# Fitting a minibinder to an ECF sigma factor

The binder covered a largely helical surface of an ECF-subfamily RNA polymerase sigma-70 factor from a Clostridiales bacterium. This surface combined methionine, leucine and other hydrophobic side chains with scattered charges, and extended onto the target's C-terminal tail.

Target sequence: MDQERHFLDTVRKNRDRMYRVAMSYLHTGADAEDAVSAAVEAAWTHFWKLRNPDALGPYLIRCVINASKNELRRRKRLVPLDSVQESLITDKTGDLLFEYICGLEDKYRIPLILRMQERMTEKEIAEVLRVPRGTVSTRISRALNELKKQMAKEGIVYAEE

Starting 89-residue minibinder: MMKEIKKNFALVFFEWLFNDMAKKIKKAIKKLKEAGYGNPKLKKKVIRKISAFKGTTVNLKKNTSDPEVLELIEKLAEKVEKEIEKALG

The binder's first helix lay across target Met23, Phe98, Met116 and Leu144, while its second followed the tail from Gly155 to Glu160. The structures, and the binding outcomes drawn from them, were computed rather than measured. Each mutant was made from the best design so far, called the template, and compared with it.

## W16Y

With W16Y, predicted affinity for the target decreased. Binder Trp16, in the first helix, had rested against target Leu144, Asn145 and Lys148, whereas tyrosine reached only Leu144. The smaller ring probably covered this patch less well without finding another partner. The starting design remained the template.

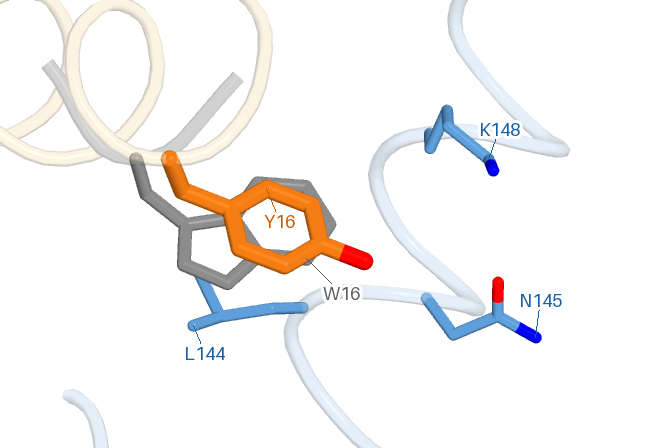
W16Y beside target Leu144, Asn145 and Lys148, with the old side chain gray, the new one orange and target residues blue. In every panel, a dashed line is a polar contact in that particular model; the discussion ignores those that don't recur across predictions.

## F13K

For F13K, the computed consequence was far worse binding. Binder Phe13 had nestled among target Leu97, Leu147, Lys148 and Met151, and the mutant could not be placed reliably. Burying a charge in that mostly hydrophobic pocket was presumably too costly, and phenylalanine stayed.

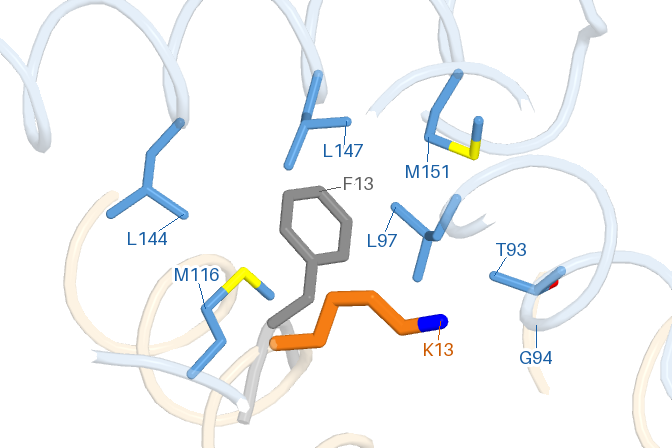
F13K laid onto the template's pose, among target Leu97, Met116, Leu147 and Met151.

## R48Y

R48Y, placed in the template, left predicted binding about where it was. On the binder's second helix, Arg48 had grazed target Glu161; tyrosine leaned against it and hydrogen-bonded to the Ala159 backbone. Contacts so near the chain's end may be worth little, and the substitution was not kept.

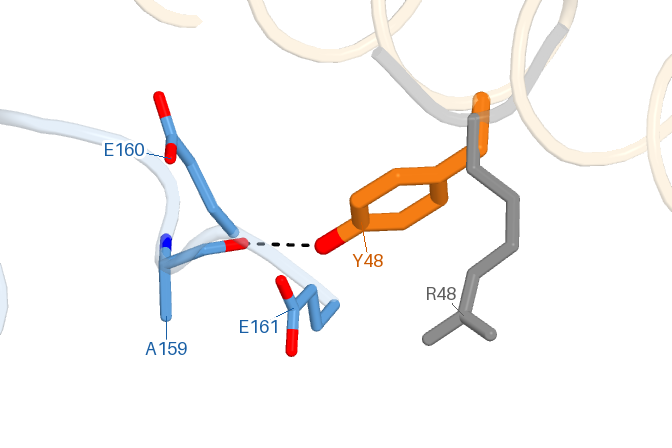
R48Y beside target Ala159, Glu160 and Glu161.

## F9P + F14V + K24A

Swapping in F9P + F14V + K24A gave a far weaker predicted binder, which was discarded. Binder Phe9 had engaged target Phe98, Ile101, Met116 and Gln117, but proline made only glancing contact. Binder Val14 lost target Thr93, Ala24 had no steady partner, and the pose shifted. Proline's tendency to disrupt helices made it the likeliest cause, although it was not tested alone.

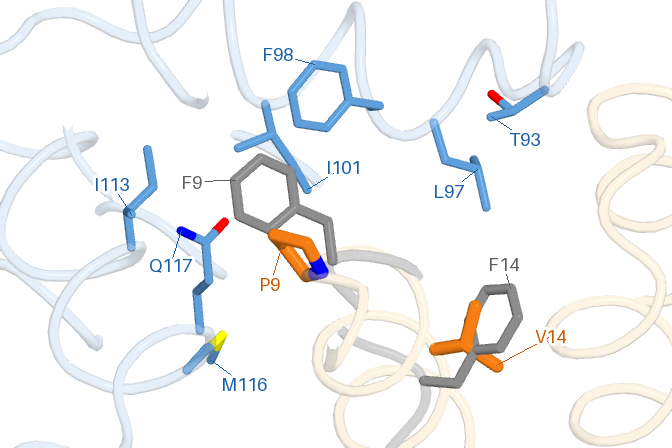
F9P + F14V near target Thr93, Phe98, Ile101, Met116 and Gln117.

## F9L + A52Q + N59F

F9L + A52Q + N59F seemed to diminish modelled affinity greatly and was dropped. Binder Leu9 kept phenylalanine's partners except target Gln117, and Gln52 settled against target Tyr158. Binder Phe59 gave up asparagine's hydrogen bond to the target's Gly155 backbone, and Thr56 lost its bond to the Tyr158 backbone. A looser hold on the tail may have mattered, but no substitution was isolated.

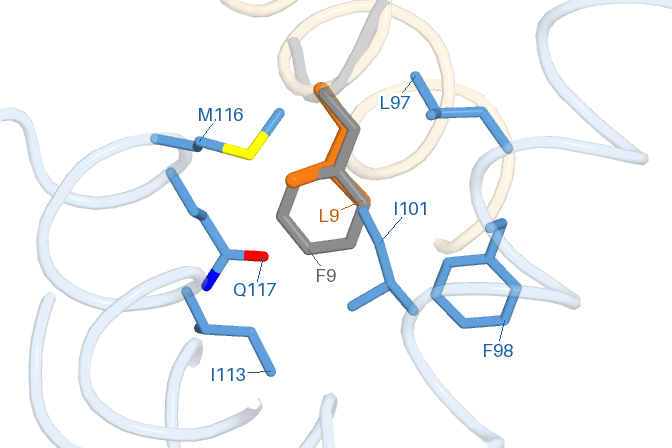
F9L among target Phe98, Ile101, Met116 and Gln117.

## I5L + N8E + L60M

With I5L + N8E + L60M, the mutant ranked below the template in predicted binding and was set aside. Binder Leu5 kept target Phe98 but lost Met23. Glu8, unable to donate side-chain hydrogen bonds as asparagine could, lost those to the target's Met116 and Gln117 backbone. Binder Met60 only brushed target Ile156, so contact thinned at every changed site.

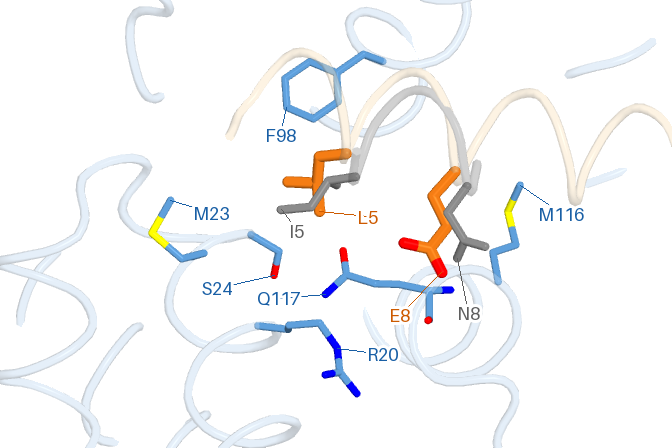
I5L + N8E near target Met23, Phe98, Met116 and Gln117.

## K24I

After K24I, expected affinity stayed roughly put. Binder Lys24 had sat close to the like charge of target Lys148, which isoleucine scarcely reached. Any repulsion there was probably mild, and the template kept its lysine.

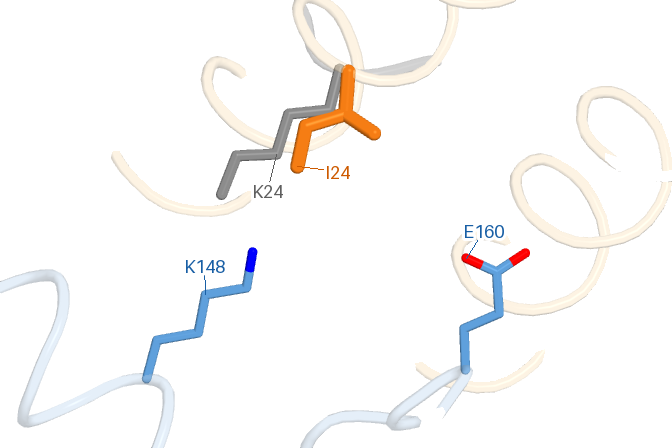
K24I with target Lys148 and Glu160.

## K6Y + N8F + F14L

For K6Y + N8F + F14L, predicted binding worsened. Binder Tyr6 exchanged a salt bridge with target Asp95 for contact with Gly94 and Leu97. Binder Phe8 replaced hydrogen bonds with packing around target Met116, and Leu14 lost target Thr93. Target Phe98 also lost several partners. The new aromatic contacts apparently did not repay these losses, and the set was dropped.

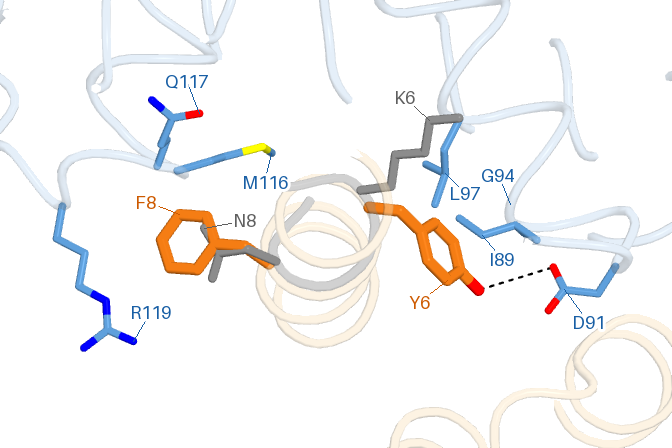
K6Y + N8F near target Gly94, Leu97, Met116, Gln117 and Arg119.

## T56F + T64N + S65H

T56F + T64N + S65H, placed in the template, shifted computed binding sharply for the worse. Lacking threonine's hydroxyl, binder Phe56 still touched target Val157 but lost the Tyr158 backbone bond, while binder Asn59 and Leu60 left target Ile156. In the binder's loop, Asn64 made only light contact and His65 gained a backbone hydrogen bond with target Asp91. Disturbance along the tail was a plausible cause, and none was kept.

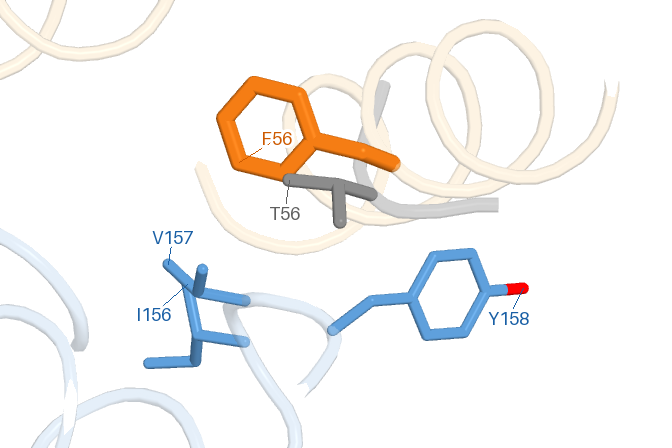
T56F beside target Ile156, Val157 and Tyr158.

## F13W + T56V + N59I

Introducing F13W + T56V + N59I produced a much weaker predicted binder with no dependable pose, so the template stood. Tryptophan may have crowded the pocket around target Leu147, while binder Val56 and Ile59 lacked polar side chains for bonding to the tail. These effects could not be separated.

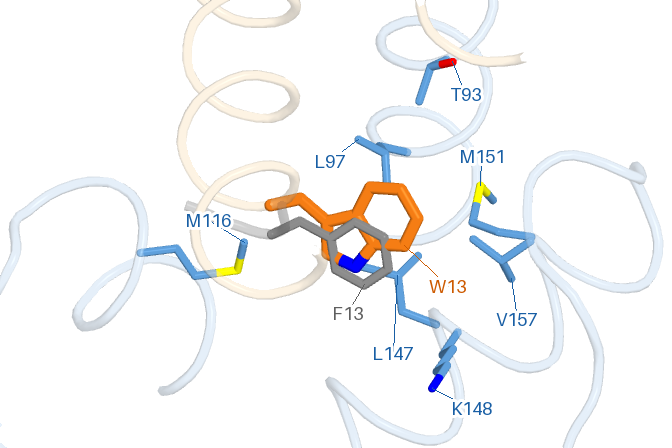
F13W with target Leu97, Leu147, Lys148 and Met151.

## V12G

V12G appeared to enhance predicted affinity, and this mutant became the template. Binder Val12 had pressed against target Met116 and Arg119, which glycine hardly touched. Binder Phe13 gained target Leu144, while Ile5 and Phe9 lost target Phe98. Removing a β-branched side chain may have let the helix settle differently, but the contacts alone did not explain the gain.

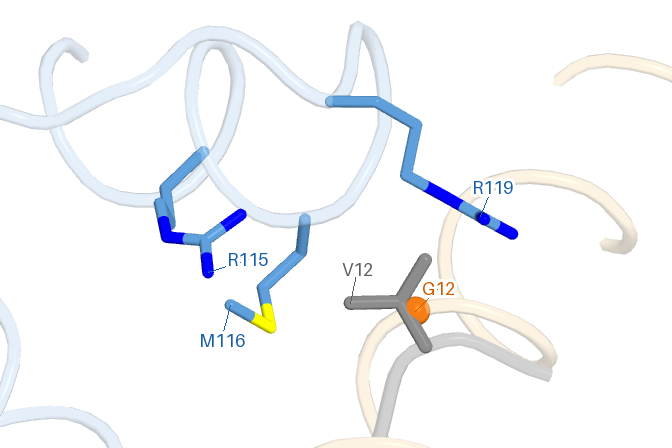
V12G beside target Arg115, Met116 and Arg119.

## M2L + W16Y + K24I

With M2L + W16Y + K24I, predicted binding fell below that of the new template, which was retained. Binder Leu2 kept target Met23 and His27 but lost Phe98, Tyr16 traded target Asn145 for Met116, and Ile24 had no steady partner. The earlier single mutants pointed toward W16Y, although M2L could have contributed.

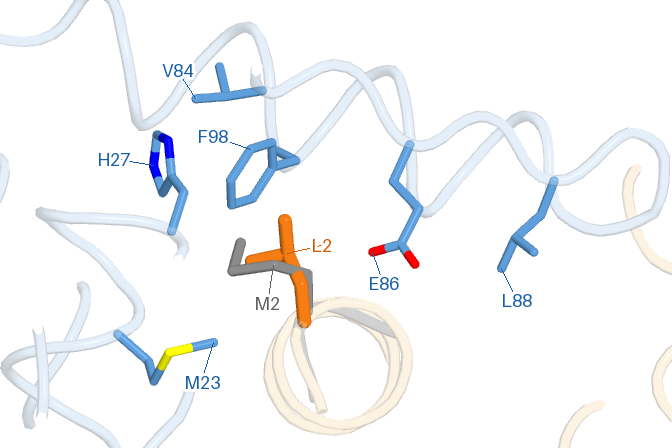
M2L near target Met23, His27 and Phe98.

## I5T + F14Q + L60M

After I5T + F14Q + L60M, expected affinity decreased. Binder Thr5 lost isoleucine's contact with target Met23, Gln14 lost target Thr93, and Met60 again only skimmed target Ile156. Making the first helix more polar probably cost useful packing, and the set was discarded.

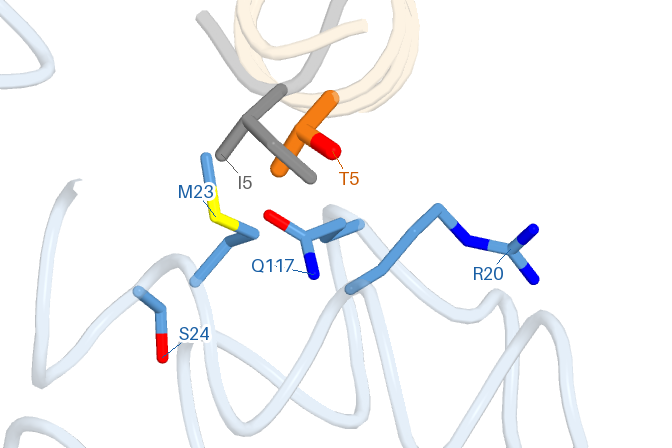
I5T near target Arg20, Met23, Ser24 and Gln117.

## K49E + A52D + V69T

For K49E + A52D + V69T, computed binding held about level. Binder Glu49 lost the salt bridge to target Glu160, but binder Arg48 took it over, perhaps compensating. Asp52 lay against target Tyr158, and Thr69, in the binder's third helix, made no lasting contact. The template was unchanged.

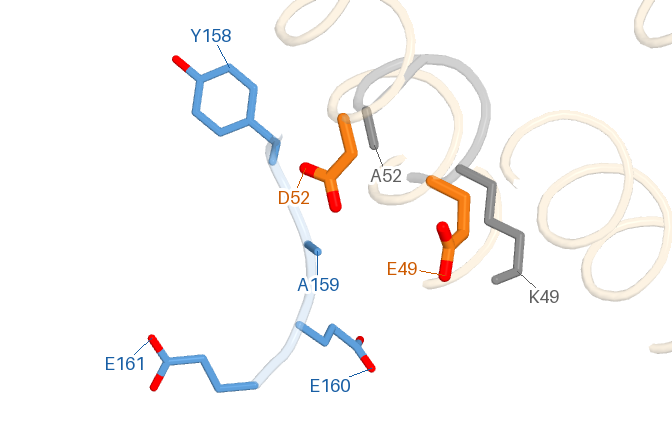
A52D + K49E along target Tyr158, Ala159, Glu160 and Glu161.

## G12E + F13Y + T56S

G12E + F13Y + T56S left modelled binding much as it was and was not adopted. Binder Glu12 formed a salt bridge with target Arg119 as binder Glu15 lost its own. Tyr13 kept the pocket contacts and added hydrogen bonds to the target's Leu144 and Lys148 backbone, while Ser56 preserved threonine's hold on the tail. Conserving the ring and the hydroxyl probably helped, although opposing effects could have cancelled.

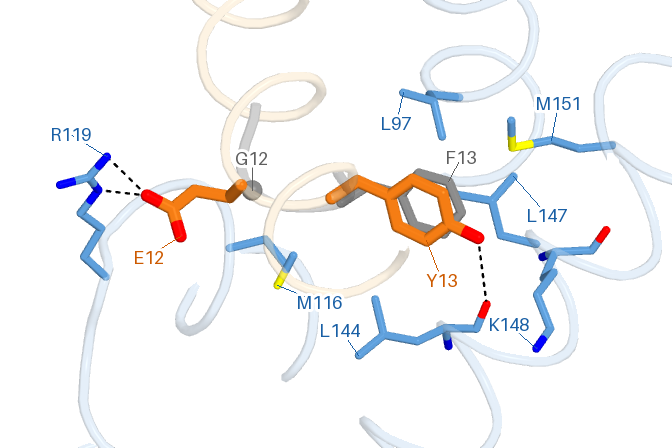
F13Y + G12E among target Leu97, Met116, Arg119, Leu144 and Lys148.

## L17W

Swapping in L17W left a far weaker predicted binder, so leucine stayed. Binder Leu17 had touched target Lys148, and tryptophan also reached Met151 and Val157. However, binder Asn59 lost its hydrogen bond to target Gly155, and Lys49 its salt bridge to target Glu160. The bulky ring may have nudged the tail out of position.

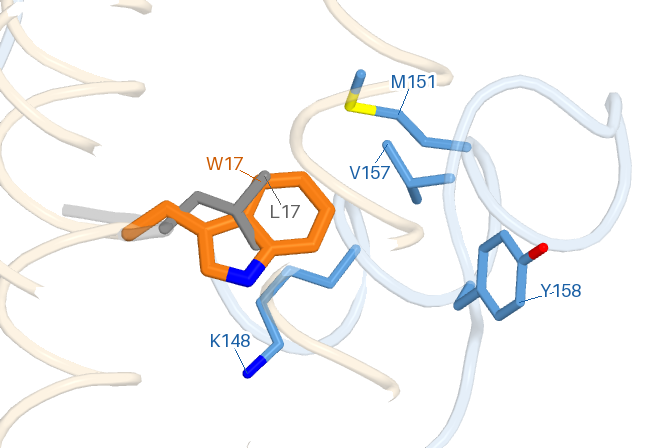
L17W beside target Lys148, Met151, Val157 and Tyr158.

## F9L + W16L + G55K

F9L + W16L + G55K seemed to enhance computed affinity, and all three entered the template. Binder Leu9 kept target Ile101 and Met116 while exchanging Leu97 and Leu112 for Phe98 and Gln117. Leu16 kept target Leu144 and traded Asn145 and Lys148 for Arg115 and Met116. Where glycine had offered almost nothing, binder Lys55 lay against target Tyr158 and hydrogen-bonded to it. The credit belonged to the set, particularly as F9L had also appeared in a much poorer mutant.

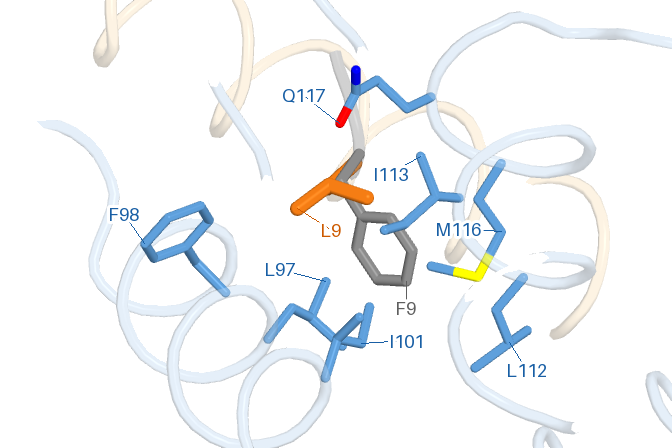
F9L among target Leu97, Phe98, Ile101, Leu112, Met116 and Gln117.

## V69F

With V69F, the mutant ranked alongside the template in predicted binding. Binder Phe69 rested on target Asp91, which valine had only grazed, while binder Asn63 replaced Asn59 in bonding to target Gly155. A phenyl ring probably gained little from a carboxylate, and it was not kept.

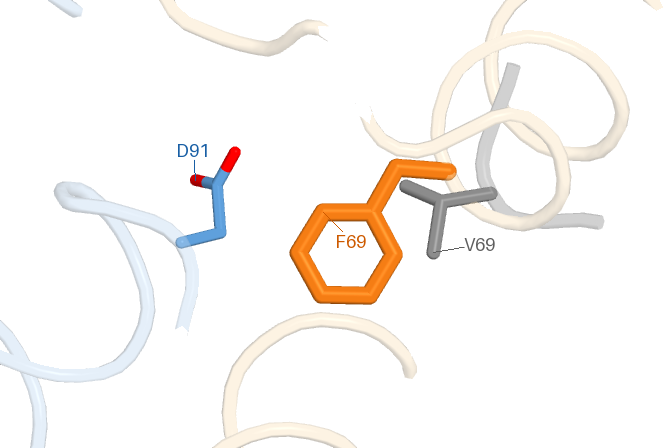
V69F beside target Asp91.

## What the predictions favored

The best design carried F9L + V12G + W16L + G55K and was predicted to bind far better than the starting design, with a confidently modelled interface.

Final sequence: MMKEIKKNLALGFFELLFNDMAKKIKKAIKKLKEAGYGNPKLKKKVIRKISAFKKTTVNLKKNTSDPEVLELIEKLAEKVEKEIEKALG

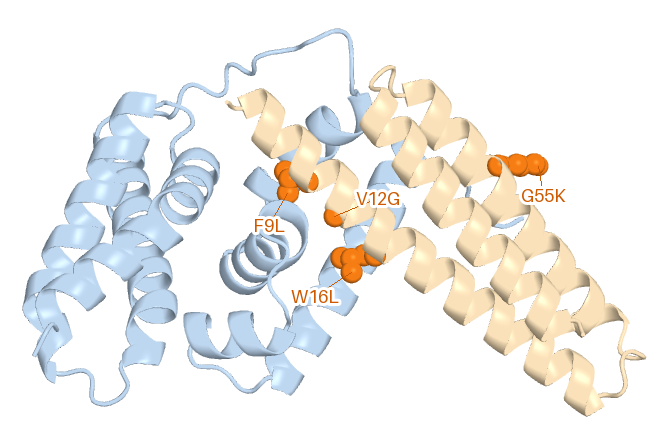
The final complex, with the target pale blue, the binder pale orange and side chains that differ from the start as orange spheres.

On the binder's first helix, the predictions favored a hydrophobic face of carefully limited bulk. Phe13 filled the pocket around target Leu97, Leu147 and Met151, where tyrosine was tolerated in combination. Binder Met2, Ile5 and Leu9 covered target Phe98, and Phe14 met target Thr93. Binder Lys6 and Asp20 flanked this face with salt bridges to target Asp95 and Lys148. Glycine outperformed valine at position 12, and leucine suited position 16 alongside Leu9 and Lys55.

On the second helix, they favored side chains that could hydrogen-bond to the target's tail: a small hydroxyl-bearing residue at 56, asparagine at 59 and, within its set, lysine at 55. Binder positions 24, 48 and 69 were indifferent to the changes tried.

The clearest things to avoid in the binder were lysine at 13, tyrosine at 16 and tryptophan at 17. Combined mutants also argued against proline at 9 and hydrophobic replacements at 56 and 59. Overall, the predictions favored filling the target's hydrophobic surface while keeping the hydrogen bonds to its tail intact.